User: The target is a HicB-like antitoxin domain-containing protein from a marine sediment metagenome, and the binder is an antibody Fv.

Target sequence: MEIQTLSWAVYQDETTDGGTCFVCKDLDLDGCMGQGQTSEEAVADWVGARAEFLASMREDGISVSGYIDI

Starting Fv: VH: EVQLQQSGAELVKPGASVKLSCKASGYTFDNSDIYWVKQRPGQGPEWIGEIFGLNDYTKFNEKFKSKATLTVDKSSSTAYIQLSSLTSEDSAVYYCSSQPEKPSTRKYKDYWGQGTTLTVSS VL: DVVMTQTPKFLLVSAGDRVTITCKASQSILKYLAWYQQKPGQSPKLLIYYRSNRATGVPDRFTGSGYGTDFTFTISAVQAEDLAVYFCQQSFIKPYTFGGGTKLEIK

This is the structural model for those sequences.
Amino acid sequence: MEIQTLSWAVYQDETTDGGTCFVCKDLDLDGCMGQGQTSEEAVADWVGARAEFLASMREDGISVSGYIDI
Amino acid sequence: EVQLQQSGAELVKPGASVKLSCKASGYTFDNSDIYWVKQRPGQGPEWIGEIFGLNDYTKFNEKFKSKATLTVDKSSSTAYIQLSSLTSEDSAVYYCSSQPEKPSTRKYKDYWGQGTTLTVSS
Amino acid sequence: DVVMTQTPKFLLVSAGDRVTITCKASQSILKYLAWYQQKPGQSPKLLIYYRSNRATGVPDRFTGSGYGTDFTFTISAVQAEDLAVYFCQQSFIKPYTFGGGTKLEIK
Repeated sequence: MEIQTLSWAVYQDETTDGGTCFVCKDLDLDGCMGQGQTSEEAVADWVGARAEFLASMREDGISVSGYIDI
Repeated sequence: EVQLQQSGAELVKPGASVKLSCKASGYTFDNSDIYWVKQRPGQGPEWIGEIFGLNDYTKFNEKFKSKATLTVDKSSSTAYIQLSSLTSEDSAVYYCSSQPEKPSTRKYKDYWGQGTTLTVSS
Repeated sequence: DVVMTQTPKFLLVSAGDRVTITCKASQSILKYLAWYQQKPGQSPKLLIYYRSNRATGVPDRFTGSGYGTDFTFTISAVQAEDLAVYFCQQSFIKPYTFGGGTKLEIK
């Protein structure tokens, strides 16, 4: 894996039912995102989702040393 | 109805550059990745790279990093790929695609352009 | 690069047959595998994402499974309109590589 940076974006988006929420998108790990009714909730949800993503990598024997632990 | 409309076929000489476009209608790239795929006849597709419409964050296949430049013009909802120093190996169909994952349900939409044929010939 | 080895390369079947296509990744890609259909003269179309989720509008006869390195795509009862080339793609490690494709033809 490449030596990674920690990059994310927080934005408002439309939910599938026509409402809105905040999204925190991991810009390096596709499929890793968080969401919530505030930007702070979306970031917290992303932190948890990223921890799960990295845990899944460890469980499968994939090195996580190139990723910043948060 | 969402459509990604790509620019027309190109016939160019080796050494030139070309800029291919991908215009969205019924859809904006604001919160979406736009990615580009190269496909030569009888071969599987190759992922070139992607650009996030909100902030222009890009990811590349290293094979294409010096070959391709990705941009988005948000005001016209148009994504571009510029290919430089063209050789016959660059002759292919080039597709743009966007697959937004909507929050809440996390379901994907799947949008593709119709492809642009690039022929590099002396 | 993660190499996606897709088998078989070619299938000739009858309508109603069950089709199974496999992709093997050269290293674990967790669940991050998609399946695409490409009909002659058309762009690719996403059928399955995250190994098993059907994209919007995709019929139930298309299913996917797997985790890690070994993935399977199934068409439970092939229809004439399923004539296409099918590709897997991993989206875990850049570059997001495709399999070589499986050409499906119907007798």

Where is the site?

Model: It spans strands bearing Tyr11, Lys25 and Met33, a loop with Leu27, Asp28 and Asp30, and a helical patch around Phe53 and Met57. Nothing here is measured; every structure and effect on binding is a model's prediction. Numbering is sequential along each chain. Binder residues are marked VH or VL, and unmarked residues are the target's.

User: Each step modifies the best design so far, the parent sequence. Do VH F52N, Y57Q and K59N leave predicted affinity intact?

Model: No, it drops sharply, and the model cannot place the Fv reliably. In the parent sequence, VH Phe52 lies against Tyr11, Lys25 and Leu27, VH Tyr57 hydrogen-bonds to Asp28, and VH Lys59 pairs with Asp30. Three amides probably cannot replace two rings and a charge.

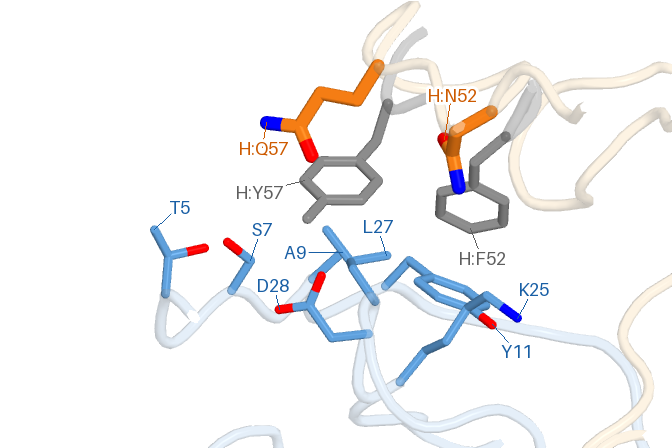
VH F52N and Y57Q, overlaid on the parent pose near Tyr11, Leu27 and Asp28, with old side chains gray, new ones orange and target residues blue. The close-ups each come from a single predicted structure, whose polar contacts are dashed; the text follows the consensus of the predictions, so the two can differ.

User: Does the variant with VH E101Q, VH S104G and VL F92K outperform the parent sequence in predicted binding?

Model: No, it underperforms badly. VL Phe92 covers Phe53, Met57 and Ile62, while lysine reaches only Ile62; a charge likely suits this greasy patch poorly. VH Gly104 loses the backbone hydrogen bond to Gln35, and VH position 101, already marginal, disengages.

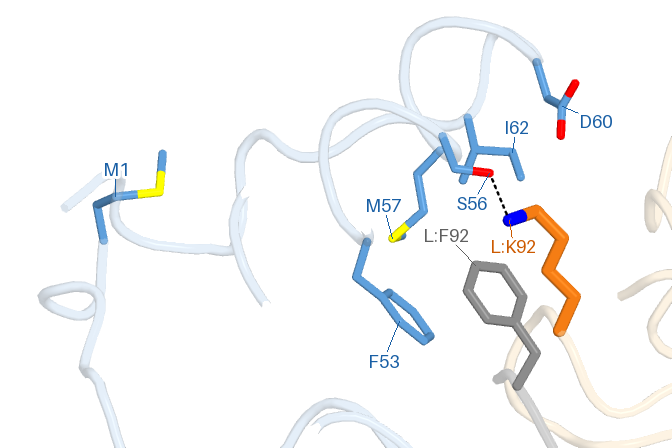
VL F92K beside Phe53, Met57 and Ile62.

User: Is predicted binding better, worse or the same with VH T105P, VH R106F and VL S28F?

Model: Much worse, with no dependable pose. The substitutions remove side chains that hydrogen-bond to the target: VH Thr105 to Thr16, VH Arg106 to the Gly31 backbone, and VL Ser28 to Asp60. Their nonpolar replacements cannot make those bonds, though the blame cannot be divided.

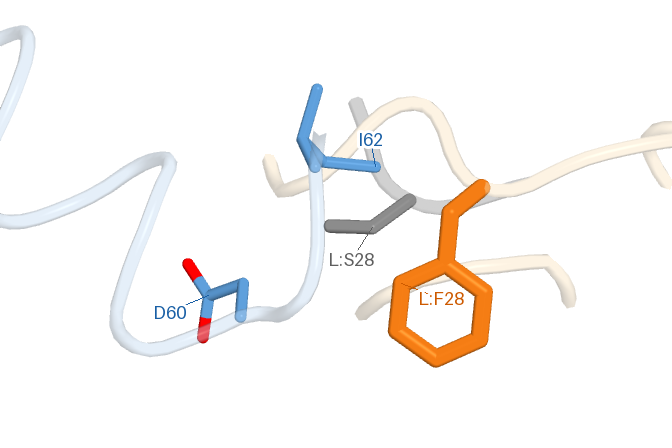
VL S28F beside Asp60 and Ile62.

User: What is your best estimate for VH N55D with VL Y32D and Y96R?

Model: They greatly weaken binding, by this estimate. VL Arg96 turns a hydrogen bond with Asp30 into a salt bridge, but VL Asp32 gives up the tyrosine's contact with Phe53 and puts a negative charge near Asp30. Repulsion and lost packing may outweigh the new pair. VH position 55 stays peripheral.

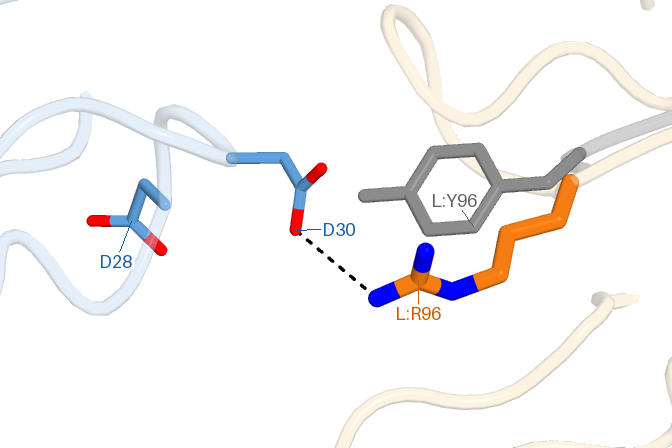
VL Y96R beside Asp28 and Asp30.

User: Does predicted affinity survive VH N55D, VH T105N and VL F92M?

Model: No, it falls steeply. VL Met92 keeps Phe53 and Met57 but misses Ile62, and VH Asn105 lets go of Thr16. VH Asp55 still only grazes Ala9 and Leu27. Elsewhere, VH Arg106 loses its bond to Gly31, and a new salt bridge from VH Glu101 to Lys25 apparently cannot compensate.

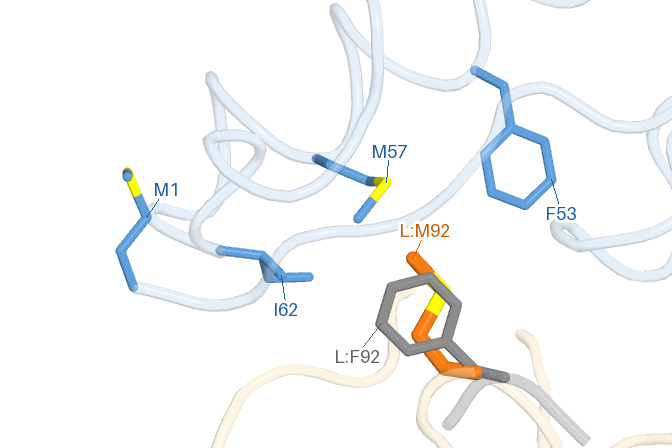
VL F92M beside Phe53, Met57 and Ile62.

User: Are VH N31Q, VH R106K and VL S28K predicted to beat the parent sequence?

Model: No, the variant underperforms. VH Gln31 preserves the contacts with Tyr11 and Gln12, and VL Lys28 still meets Asp60 and Ile62. VH Lys106, however, leaves Gly31 and Met33 for Thr16, and nearby CDR-H3 contacts with Glu14, Thr15 and Gln35 disappear. Arginine's broader head may help seat this loop.

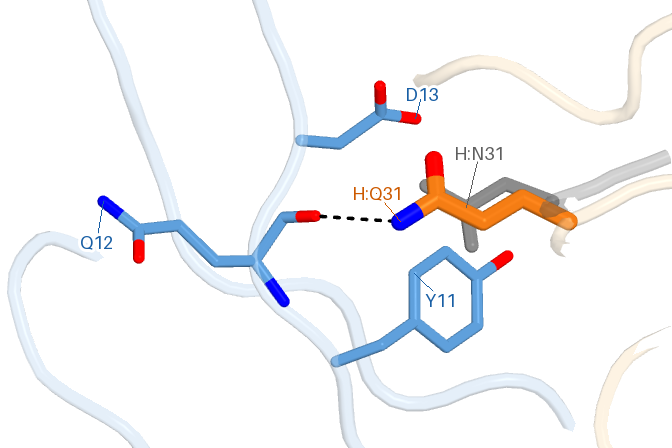
VH N31Q beside Tyr11, Gln12 and Asp13.

User: Are VH D33G, N55Y and Y57D better, worse or the same for predicted binding?

Model: Far worse, and no convincing complex emerges. VH Asp33's salt bridge to Lys25 is removed, and a bulky ring arrives at VH position 55. VH Tyr57, which rests on Ser7 and Leu27, becomes a short acid that could be repelled by Asp28. Any of these could contribute.

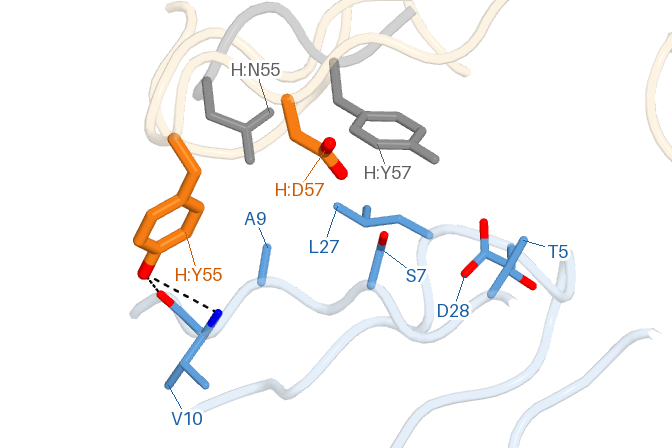
VH Y57D and N55Y near Ala9, Leu27 and Asp28.

User: Would you estimate that VH G53P with VL L30M and Y32H strengthens, weakens or preserves binding?

Model: Strengthens it greatly, by this estimate, so this becomes the parent sequence. Flexible VL Met30 adds Phe53 to leucine's contacts with Ser56, Met57, Asp60 and Ile62. VL His32 keeps a ring against Phe53 and adds a hydrogen bond to Asp30, while VH Asp33 and Glu50 no longer crowd that acid. VH Pro53 makes no lasting contact but may stiffen CDR-H2. The credit belongs to the set.

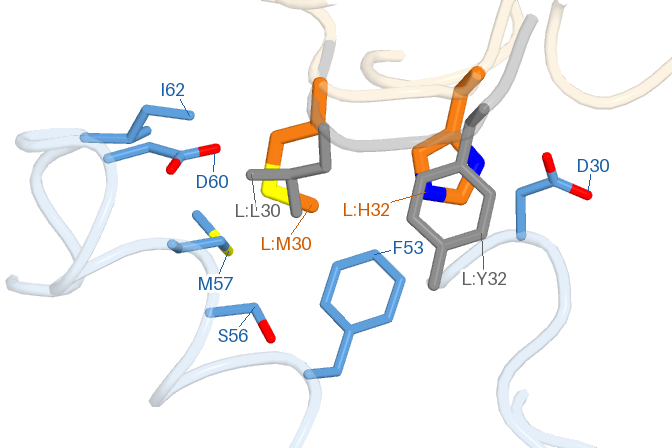
VL L30M and Y32H near Asp30, Phe53 and Met57.

User: Do VH K102R, VH K107R and VL Y96H leave predicted affinity intact?

Model: No, it drops. VH Lys102 and Lys107 form salt bridges with Asp13 and Asp30, respectively, and the arginines keep neither: VH Arg102 moves to Glu14 and Thr16, and VH Arg107 disengages. VL His96 gains a hydrogen bond to Asp30, apparently not enough. Conserving charge need not conserve geometry.

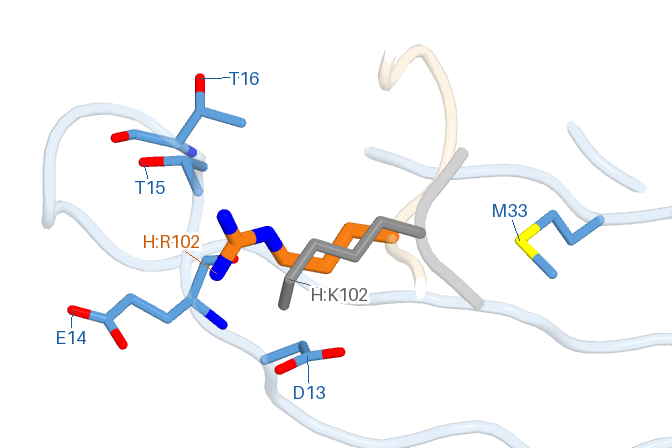
VH K102R near Asp13, Glu14 and Thr16.

User: Does the VH D33M, P100H and D110N variant outperform the parent sequence in the predictions?

Model: Yes, it outperforms, and all three carry forward. VH His100 rests on Tyr11 and hydrogen-bonds to Asp13, where proline had no stable contact. VH Met33 gives up the Lys25 salt bridge, and VH position 110 stays off the target. The new histidine contacts may help, as may shedding two negative charges against an acidic target.

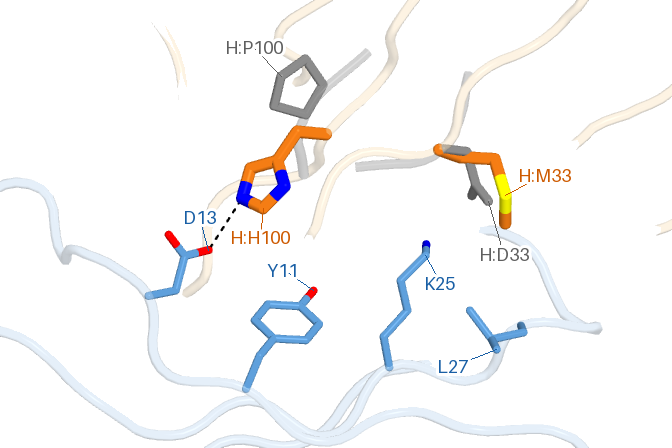
VH D33M and P100H near Tyr11, Asp13 and Lys25.

User: Is predicted binding better, worse or the same with VH Y57E, S104K and Y108D?

Model: About the same, so the parent sequence stays. VH Glu57 loses tyrosine's bonds to Leu27 and Asp28 but still touches Leu27 and bonds to Ser7. VH Lys104 keeps the backbone bond to Gln35, while VH Asp108 loses a bond to Asp30. A new salt bridge from VH Lys59 to Asp28 may offset the losses.

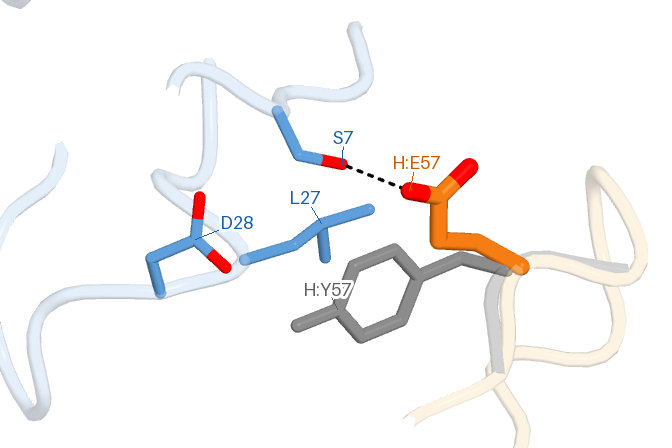
VH Y57E beside Ser7, Leu27 and Asp28.

User: What do you estimate for VH P103I, VH S104H and VL Y50R?

Model: They preserve binding, by this estimate, and are not adopted. VH position 103 shifts from Asp13, Cys21 and Val23 to Met33, Gly34 and Gln35. VH His104 trades serine's Gln35 bonds for contact with Thr15, and VL Arg50 turns a glancing contact with Asp30 into a salt bridge. Gains and losses seem to cancel.

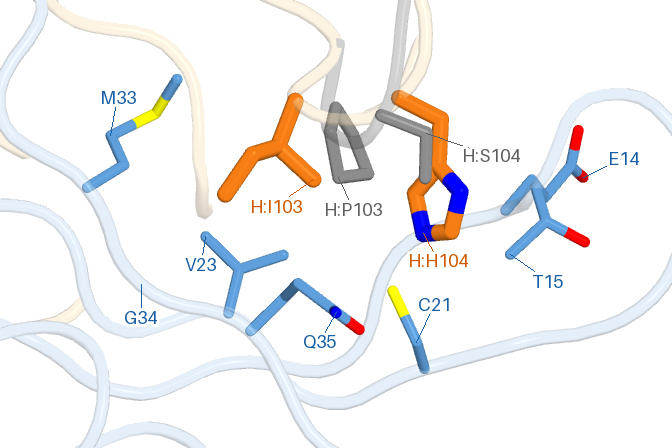
VH P103I and S104H near Thr15, Met33 and Gln35.

User: Do VH N31S, P103S and S104V leave predicted affinity intact?

Model: Yes, it is intact, and the parent sequence stands. VH Ser31 still touches Tyr11. VH Val104 loses the Gln35 hydrogen bonds, but VH Ser103 supplies one and retains Val23. The tip of CDR-H3 appears to have several workable arrangements.

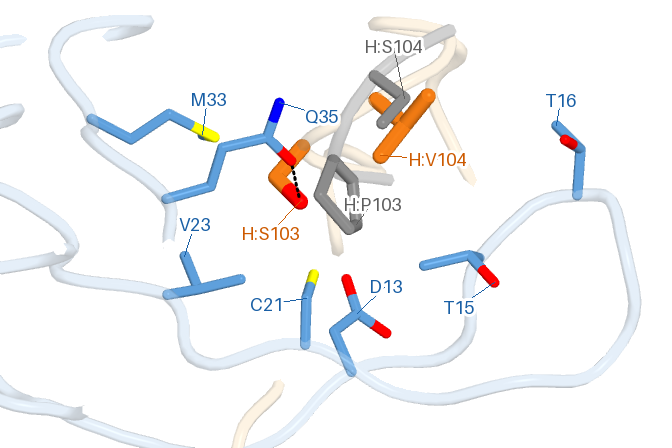
VH P103S and S104V near Thr15, Val23 and Gln35.

User: Is the variant with VH F52I, VH S104Y and VL S28W predicted to outperform the parent sequence?

Model: No, it falls far short, and its placement is uncertain. Isoleucine replaces the flat VH Phe52 ring that spans Ala9, Tyr11, Lys25 and Leu27, while large aromatics replace serines beside Gln35 and Ile62. Lost packing and crowding are both plausible.

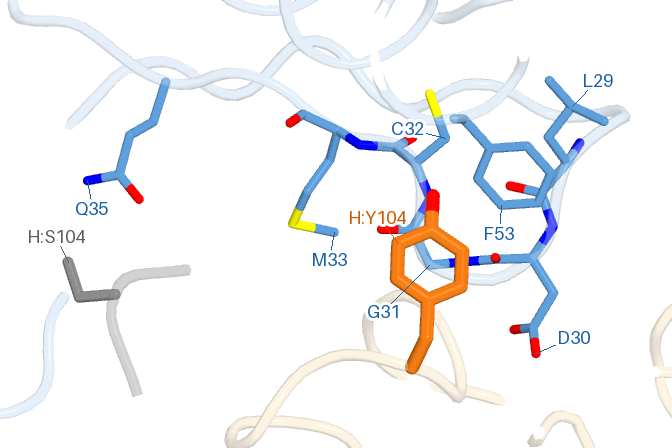
VH S104Y, overlaid on the parent pose near Gly31, Met33 and Gln35.

User: Are VH Y57W, VL M30R and VL Y50A better, worse or the same for predicted binding?

Model: About the same, and none is kept. VH Trp57 still covers Ser7 and Leu27, bonding to Ser7 instead of Leu27 and Asp28. VL Arg30 holds Met57 and Ile62, presumably through its long stem, and pairs with Asp60. VL Ala50 gives up only faint contacts.

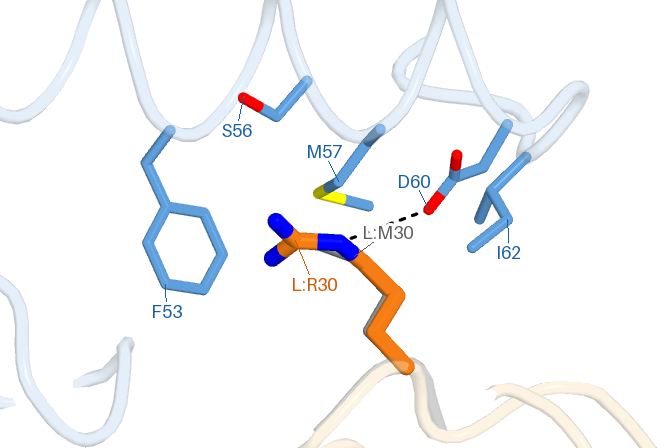
VL M30R near Met57, Asp60 and Ile62.

User: How do you estimate VH F52L, VH N55S and VL K94H affect binding?

Model: They weaken it, by this estimate. Of phenylalanine's partners, VH Leu52 retains only Leu27, suggesting that hydrophobicity alone cannot replace the ring. VL His94 also loses lysine's bond to the Leu27 backbone, and VH Ser55 drops marginal contacts.

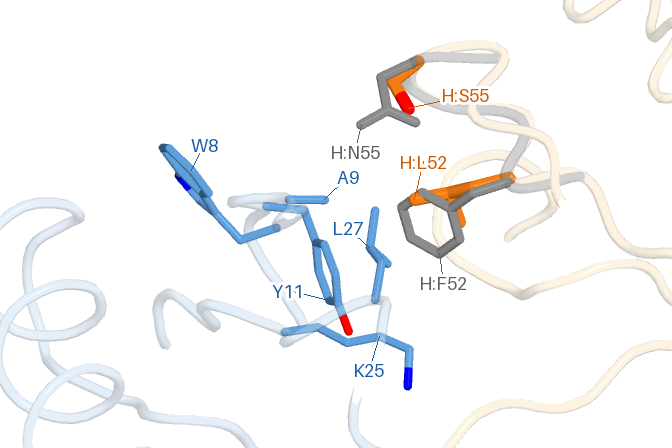
VH F52L and N55S near Ala9, Tyr11 and Leu27.

User: Which design is best overall?

Model: The one carrying VH D33M, G53P, P100H and D110N with VL L30M and Y32H. It has a confidently modelled interface and is predicted to bind far better than the start.

Final Fv: VH: EVQLQQSGAELVKPGASVKLSCKASGYTFDNSMIYWVKQRPGQGPEWIGEIFPLNDYTKFNEKFKSKATLTVDKSSSTAYIQLSSLTSEDSAVYYCSSQHEKPSTRKYKNYWGQGTTLTVSS VL: DVVMTQTPKFLLVSAGDRVTITCKASQSIMKHLAWYQQKPGQSPKLLIYYRSNRATGVPDRFTGSGYGTDFTFTISAVQAEDLAVYFCQQSFIKPYTFGGGTKLEIK

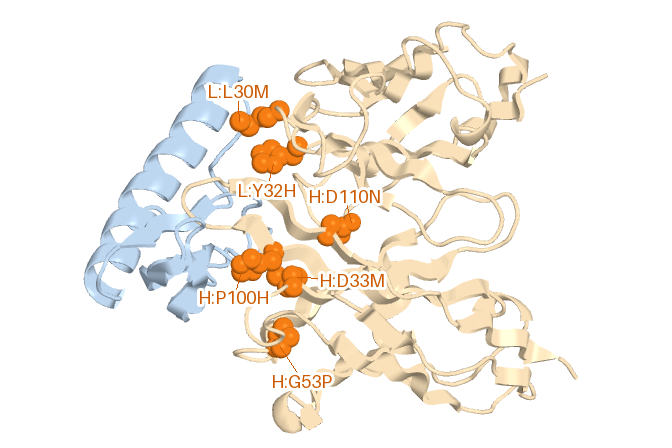
The final complex, with the target pale blue, the binder pale orange and side chains that differ from the start as orange spheres.

User: What does this target want from a binder?

Model: Substitutions come in groups, so single positions remain inferences. The predictions favor two phenylalanine anchors: VH Phe52 over Tyr11 and Leu27, and VL Phe92 over Phe53, Met57 and Ile62, with a long side chain at VL position 30 alongside. They favor hydrogen-bonding rings at the target's acids, with VL His32 at Asp30 and VH His100 at Asp13. They also favor keeping VH Lys102, Thr105 and Arg106 along the strands, while VH positions 31, 57, 103 and 104 accept some replacements.

They disfavor shrinking either anchor, enlarging VL Ser28 or putting an acid at VL position 32 beside Asp30. An added salt bridge is no guarantee of better predicted binding, especially when packing is lost elsewhere.